A binder at this site faces a mixed chemical problem: it has to cover exposed tyrosines and valines while accommodating the charged side chains around them. The target is 30S ribosomal protein S8 from an unclassified Candidatus Micrarchaeota, and our binder is a nanobody. No affinity measurements lie behind what follows; structures and outcomes alike are predictions.

Here is the target: MDTLADTMNSLKVAEAKGKSTVRVKVVSKLVKGVLDLLKENNYLNSVETDTAARHPEIVVELAGRITDCGVIKPRYAVKAASIEDYEHRVLPAQGVGLIILSTPKGLMTNVQAKKDNQGGRLLAYVY

Here is the starting nanobody: QVQLVESGGGLVQPGGRLRLSCAASGFTPRIIGMQWYRQSPGTERELVAAILLFDGNTDYGDSVKGRFTISRDNAKTTVYLEMNSLKPEDTATYYCSASTPRNQYWGRGTQVTVSS

Folding the sequences together gives this model.
Amino acid sequence: MDTLADTMNSLKVAEAKGKSTVRVKVVSKLVKGVLDLLKENNYLNSVETDTAARHPEIVVELAGRITDCGVIKPRYAVKAASIEDYEHRVLPAQGVGLIILSTPKGLMTNVQAKKDNQGGRLLAYVY
Amino acid sequence: QVQLVESGGGLVQPGGRLRLSCAASGFTPRIIGMQWYRQSPGTERELVAAILLFDGNTDYGDSVKGRFTISRDNAKTTVYLEMNSLKPEDTATYYCSASTPRNQYWGRGTQVTVSS
């Protein structure tokens, strides 16, 4: 079971159906971190943990700004110098969308990873 | 239609060697990487080795690092897995896989059996 893949698919399907909210019932540090990055980059309106539930859930408010999103499998290791080549193959146009990476410094976008000259493992894309 | 065809599997003694091949056809130009997975009965598929096609960067599962080598033929869309110092624990069905941004595609698999 790939919890991040399920989460990203839920976002994609919900956006396509015009829904305003997605509840993520299986919470992990990785899933929360990815959702927070999407919110910080204006792909989501809010990402909040629901503490009233017996088991924690994340409530995501959609912004209507996601055309497609998903995980990259396997999680390829890439060097900082190769990130732009990957952008050209994964994203629809220059400057459109994001790739999310796992790095020794934590989760970051392709934009931040290039600024930091930091390689990592490819996790997901959004646009 | 996309096809992946594995070959080179077989029966080999512990400490032996095998070379697996995977020939890809019908792919669009959007393949970003190719990889080998393996699966024993009752287990989940595990990544063995991966190669990024645009820069040749490789990665390996911990259990095979130093013993297995993934490579590709730049003239053809073919990847290889050179398997050295084989152990009984390496016994599995080995699957070739190719990835686009949206999808993973799978071959039918080739059996590798390591037994004395």

Numbering runs sequentially along each chain, without an antibody scheme. Every replacement is in the binder, and each variant is made from, and compared with, the best design so far, which we call the template.

## Variant 1: I32L and R102H

In CDR1, I32 rests against target Y76 and R89; in CDR3, R102 forms a salt bridge with target D68. The pair of replacements is predicted to improve binding. L32 additionally reaches target V90, while H102 hydrogen-bonds to target D68 and Y125 and lies against that tyrosine. Broader coverage may be the reason, and both replacements enter the template.

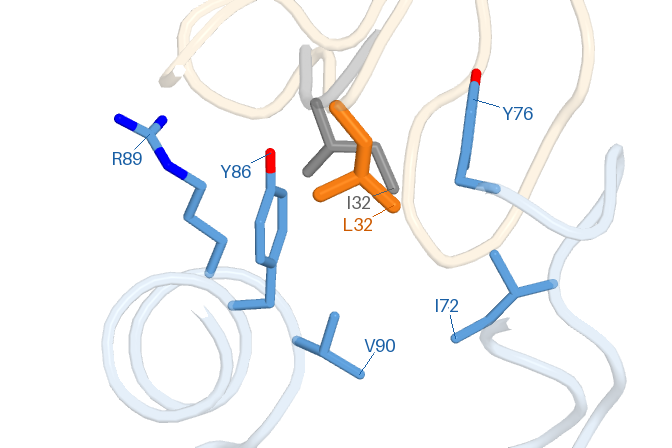
I32L near target Y76, R89 and V90, with the old side chain gray, the new one orange and target residues blue. Only one of the repeated predictions is pictured each time, with dashes for its possible hydrogen bonds; some don't hold up in repeat predictions, and the text doesn't count them.

## Variant 2: N57Q and P101V

N57, in CDR2, hydrogen-bonds to the backbone of target A77, and P101, in CDR3, touches target V90. The calculation favors this variant. Q57 now lies along target K79, bonding to its backbone and to S82, and V101 adds target Y125. Longer polar reach and extra hydrophobic contact could each contribute. We carry both forward.

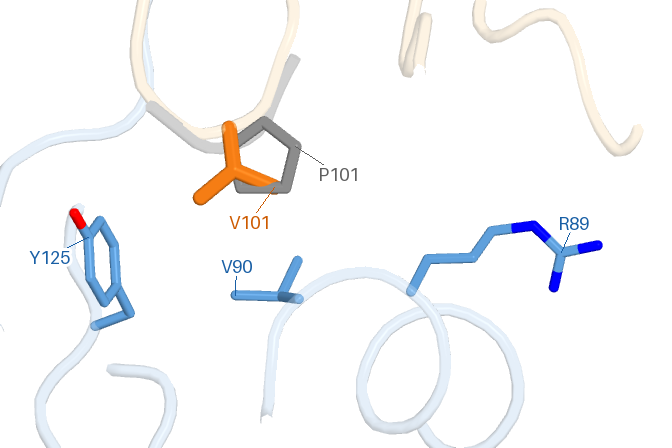
P101V beside target R89, V90 and Y125.

## Variant 3: D59T and S99Y

D59 in CDR2 touches target A77 and pairs with R121. S99 in CDR3 sits against target Y76, hydrogen-bonding to it and to the K73 backbone. This combination is strongly disfavored, and no reliable complex emerges. A lost salt bridge or crowding by the new ring might be responsible. The template stands.

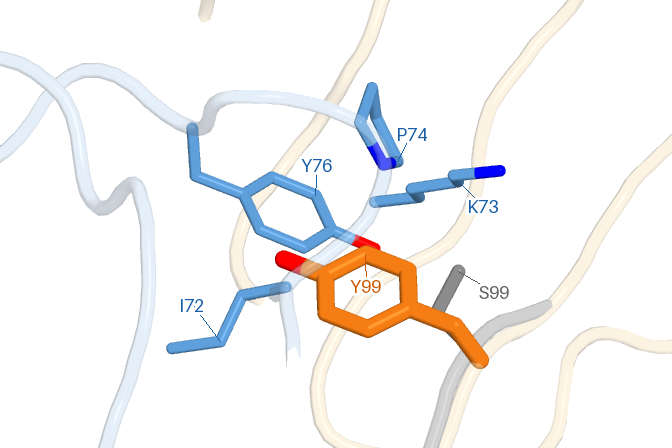
S99Y, overlaid on the template's pose, near target K73, P74 and Y76.

## Variant 4: L52E and S99N

L52, in CDR2, lies against target Y76 and Y86, while S99 bonds to target K73 and Y76. These replacements are expected to hurt badly. N99 keeps the serine's contacts, and E52 even adds a hydrogen bond to target Y86, but binder L47 and A50 lose target P74 and Y76, respectively. Burying a carboxylate probably costs more than that bond repays, though the larger N99 may share the blame.

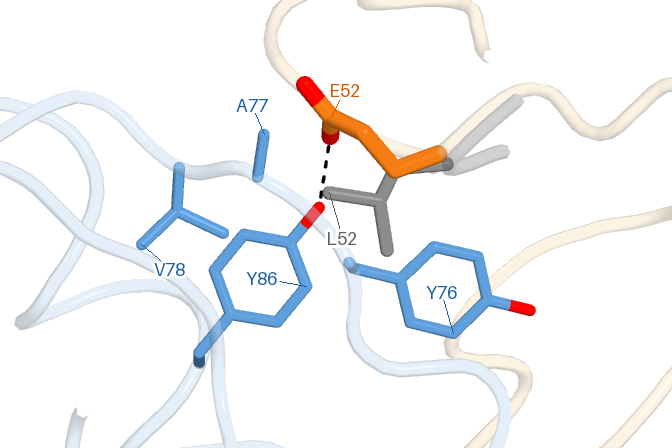
L52E next to target Y76 and Y86.

## Variant 5: G33R and V101Y

The backbone of G33, in CDR1, hydrogen-bonds to target Y76, and V101 covers target V90 and Y125. The change is predicted to impair binding severely. With the binder's placement uncertain, we can only suspect that one or both side chains are too large.

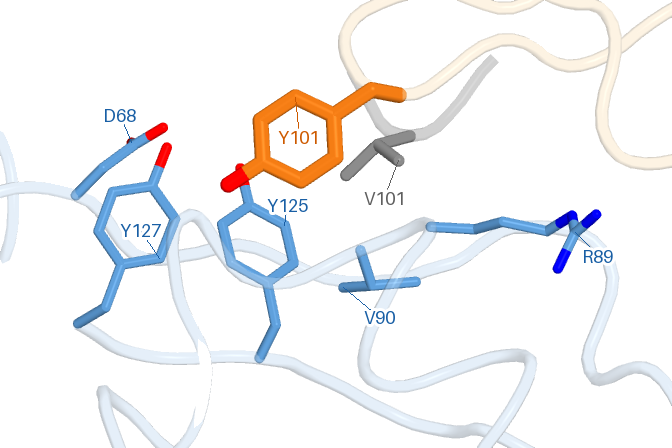
V101Y, placed on the template's pose, near target V90, Y125 and Y127.

## Variant 6: L52N and S99D

We return to the leucine against target Y76 and Y86, and the serine bonded to target K73 and Y76. The calculation heavily disfavors the pair and finds no dependable arrangement. Plausibly, asparagine gives up hydrophobic contact, while aspartate brings charge where a neutral hydroxyl fits.

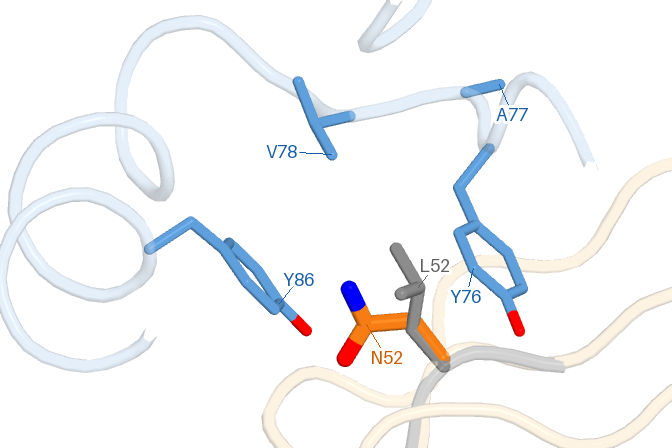
L52N, superimposed on the template's pose, beside target Y76 and Y86.

## Variant 7: L32F and D55V

In this template, L32 touches target V90. D55, in CDR2, hydrogen-bonds to target S82 and Y86 and leans on the latter. The variant is expected to hurt considerably. F32 spreads across target I72, Y76, Y86, R89, V90 and L122, yet binder G33 loses its bond to Y76, and V55 only grazes target D85 and Y86. The ring may be gaining contacts at its neighbors' expense, and valine cannot supply aspartate's hydrogen bonds.

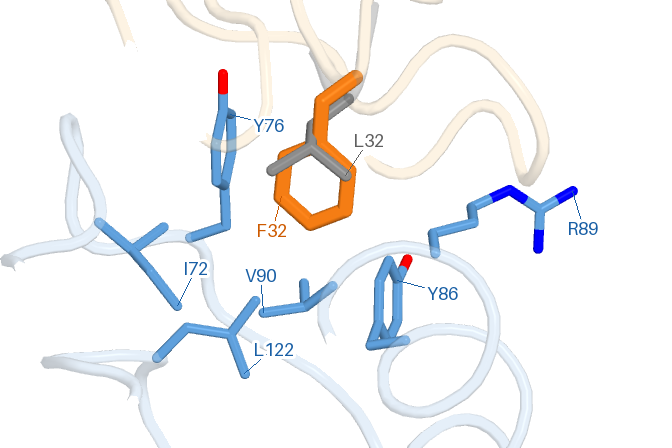
L32F among target I72, Y76, Y86, R89, V90 and L122.

## Variant 8: D55F and D59E

Here D55 starts out bonded to target S82 and Y86, and D59 meets target A77 and R121. The prediction is sharply impaired binding. F55 touches target S82 and D85 without hydrogen bonds. E59 keeps the salt bridge but leaves A77, and binder L47 and A50 lose their contacts. Perhaps the larger side chains push this face out of position.

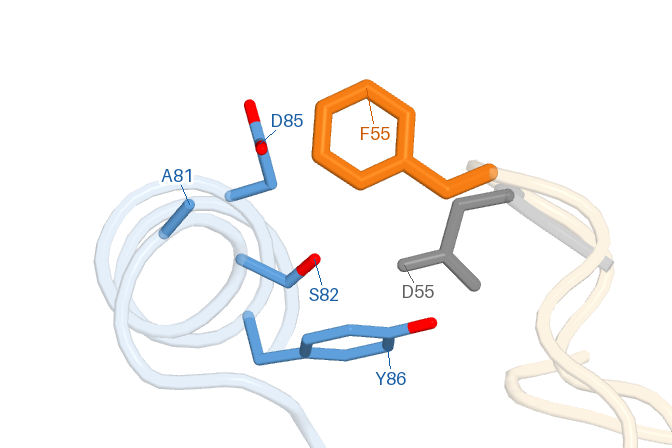
D55F near target S82, D85 and Y86.

## Variant 9: L52W and F54E

L52 contacts target Y76 and Y86, and its CDR2 neighbor F54 lies across target D85, Y86 and R89, on a helix. This variant is strongly disfavored, with no trustworthy geometry to inspect. Tryptophan may overfill the leucine's space, and glutamate removes a ring from the helix surface.

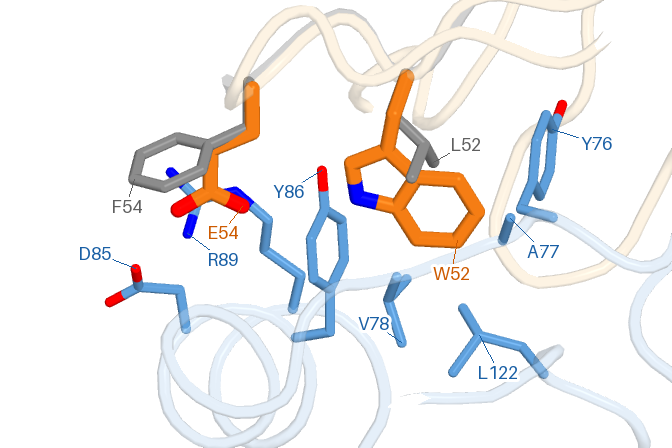
L52W and F54E, overlaid on the template's pose, with target Y76, D85, Y86 and R89.

## Variant 10: Q35E and F54W

Q35, in CDR1, touches target P74 and hydrogen-bonds to Y76; F54 covers target D85, Y86 and R89. Together the replacements are expected to hurt greatly. Both retain those contacts, and W54 adds a hydrogen bond to D85. However, binder D55 loses target Y86, and binder S99 loses its bond to target K73. A buried charge at 35 or extra bulk at 54 could be the cause.

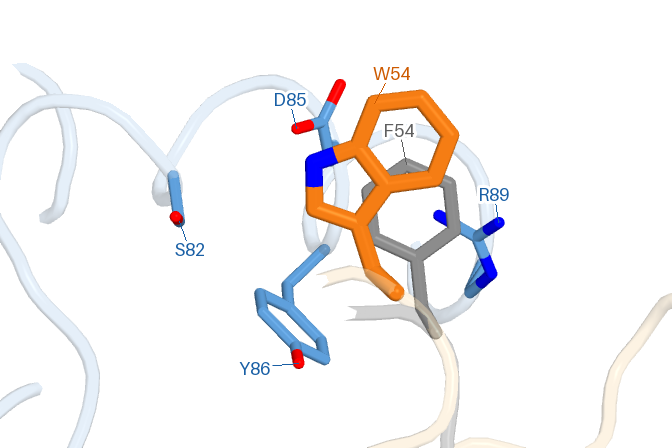
F54W beside target D85, Y86 and R89.

## Variant 11: G33P and L52V

Both original residues meet target Y76, G33 through its backbone and L52 through a side chain that also reaches Y86. The calculation disfavors this pair by a wide margin and cannot place the binder with confidence. Proline restricts the backbone and lacks an amide hydrogen, while valine may be too short.

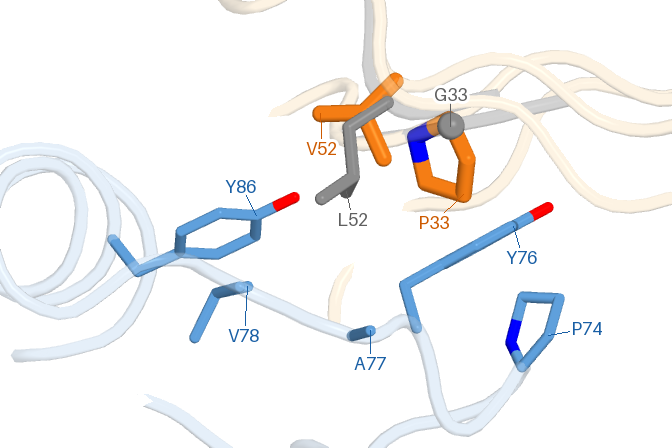
L52V and G33P near target P74, Y76 and Y86.

## Variant 12: P29A and F54Y

P29, in CDR1, has no consistent contact with the target, whereas F54 rests on target D85, Y86 and R89. These replacements are expected to help. A29 likewise has no steady partner, Y54 keeps the same ones, and binder D55 now sits near the like-charged target D85. The contacts do not explain the gain. Both replacements join the template.

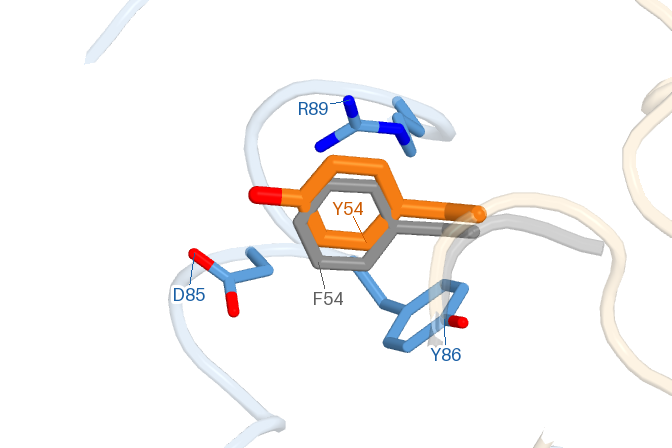
F54Y against target D85, Y86 and R89.

## Variant 13: Q35D and S99Y

Q35 and S99 each hydrogen-bond to target Y76, and meet target P74 and K73, respectively. Replacing them is predicted to impair binding greatly, leaving no convincing complex. Aspartate's charge and tyrosine's bulk may both be unsuitable so close to Y76.

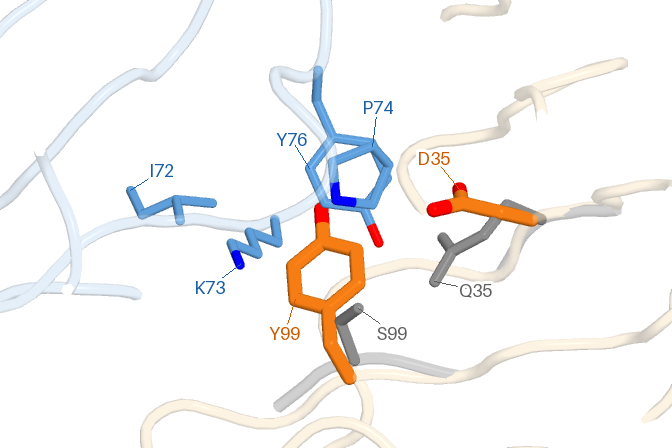
S99Y and Q35D, laid onto the template's pose, near target K73, P74 and Y76.

## Variant 14: Y54T and V101L

Y54 spans target D85, Y86 and R89, and V101 touches target V90 and Y125. The variant is heavily disfavored by the calculation. L101 keeps valine's partners, but T54 reaches only R89, and binder L32 loses target Y76 and Y86. Reduced coverage of the helix is a likely cost, although leucine's size may also matter.

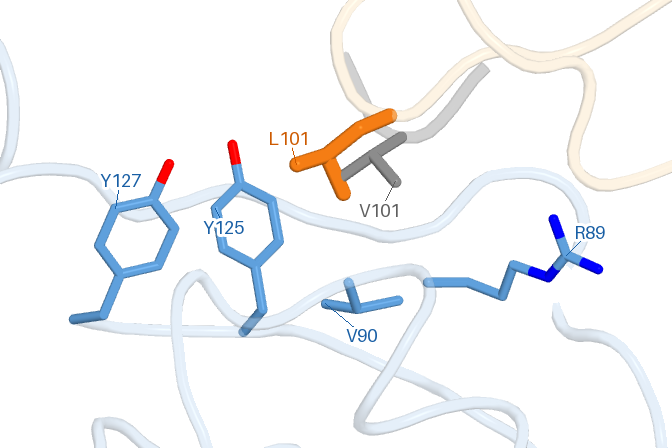
V101L beside target V90, Y125 and Y127.

## Variant 15: Y54D and D59R

Y54 lies over target D85, Y86 and R89, while D59 pairs with target R121. This change is expected to hurt severely, and the binding mode is unresolved. Repulsion is a reasonable guess: the template's geometry would put an acid near target D85 and an arginine near R121.

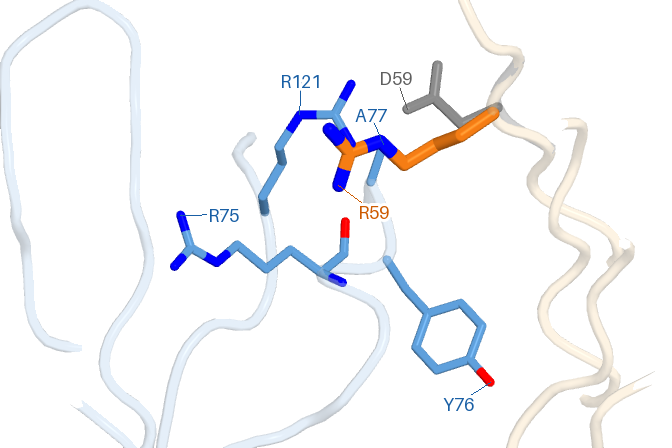
D59R, superimposed on the template's pose, near target A77 and R121.

## What this target asks of a binder

The best design overall is variant 12, carrying P29A, I32L, F54Y, N57Q, P101V and R102H. The calculation strongly favors it over the start and models its interface confidently.

Its sequence is: QVQLVESGGGLVQPGGRLRLSCAASGFTARILGMQWYRQSPGTERELVAAILLYDGQTDYGDSVKGRFTISRDNAKTTVYLEMNSLKPEDTATYYCSASTVHNQYWGRGTQVTVSS

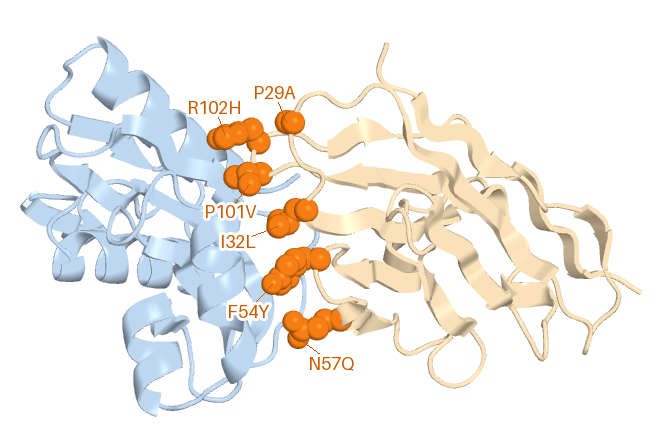
The whole final complex, with the target pale blue, the binder pale orange and side chains that differ from the start as orange spheres.

Because replacements come in pairs, lessons about single positions remain inferences. The predictions favor a close fit around target Y76: leucines at binder positions 32 and 52, small residues at G33 and A50, and neutral hydrogen bonding from Q35 and S99. Nearby, binder L47 and Q104 cover target P74 and K73.

They also favor a single aromatic ring at binder 54 over the target helix, and a compact valine at 101 against target V90 and Y125. Polar partners complete the interface: binder D55 with target Y86, Q57 with target K79 and S82, D59 with target R121, and H102 with target D68.

The predictions argue against enlarging binder 33 or 99, placing acids at 35, 52, 54 or 99, swapping the fitted aliphatic residues for aromatic rings, or making 55 hydrophobic. Whenever a replacement gains a contact, check what its neighbors lose.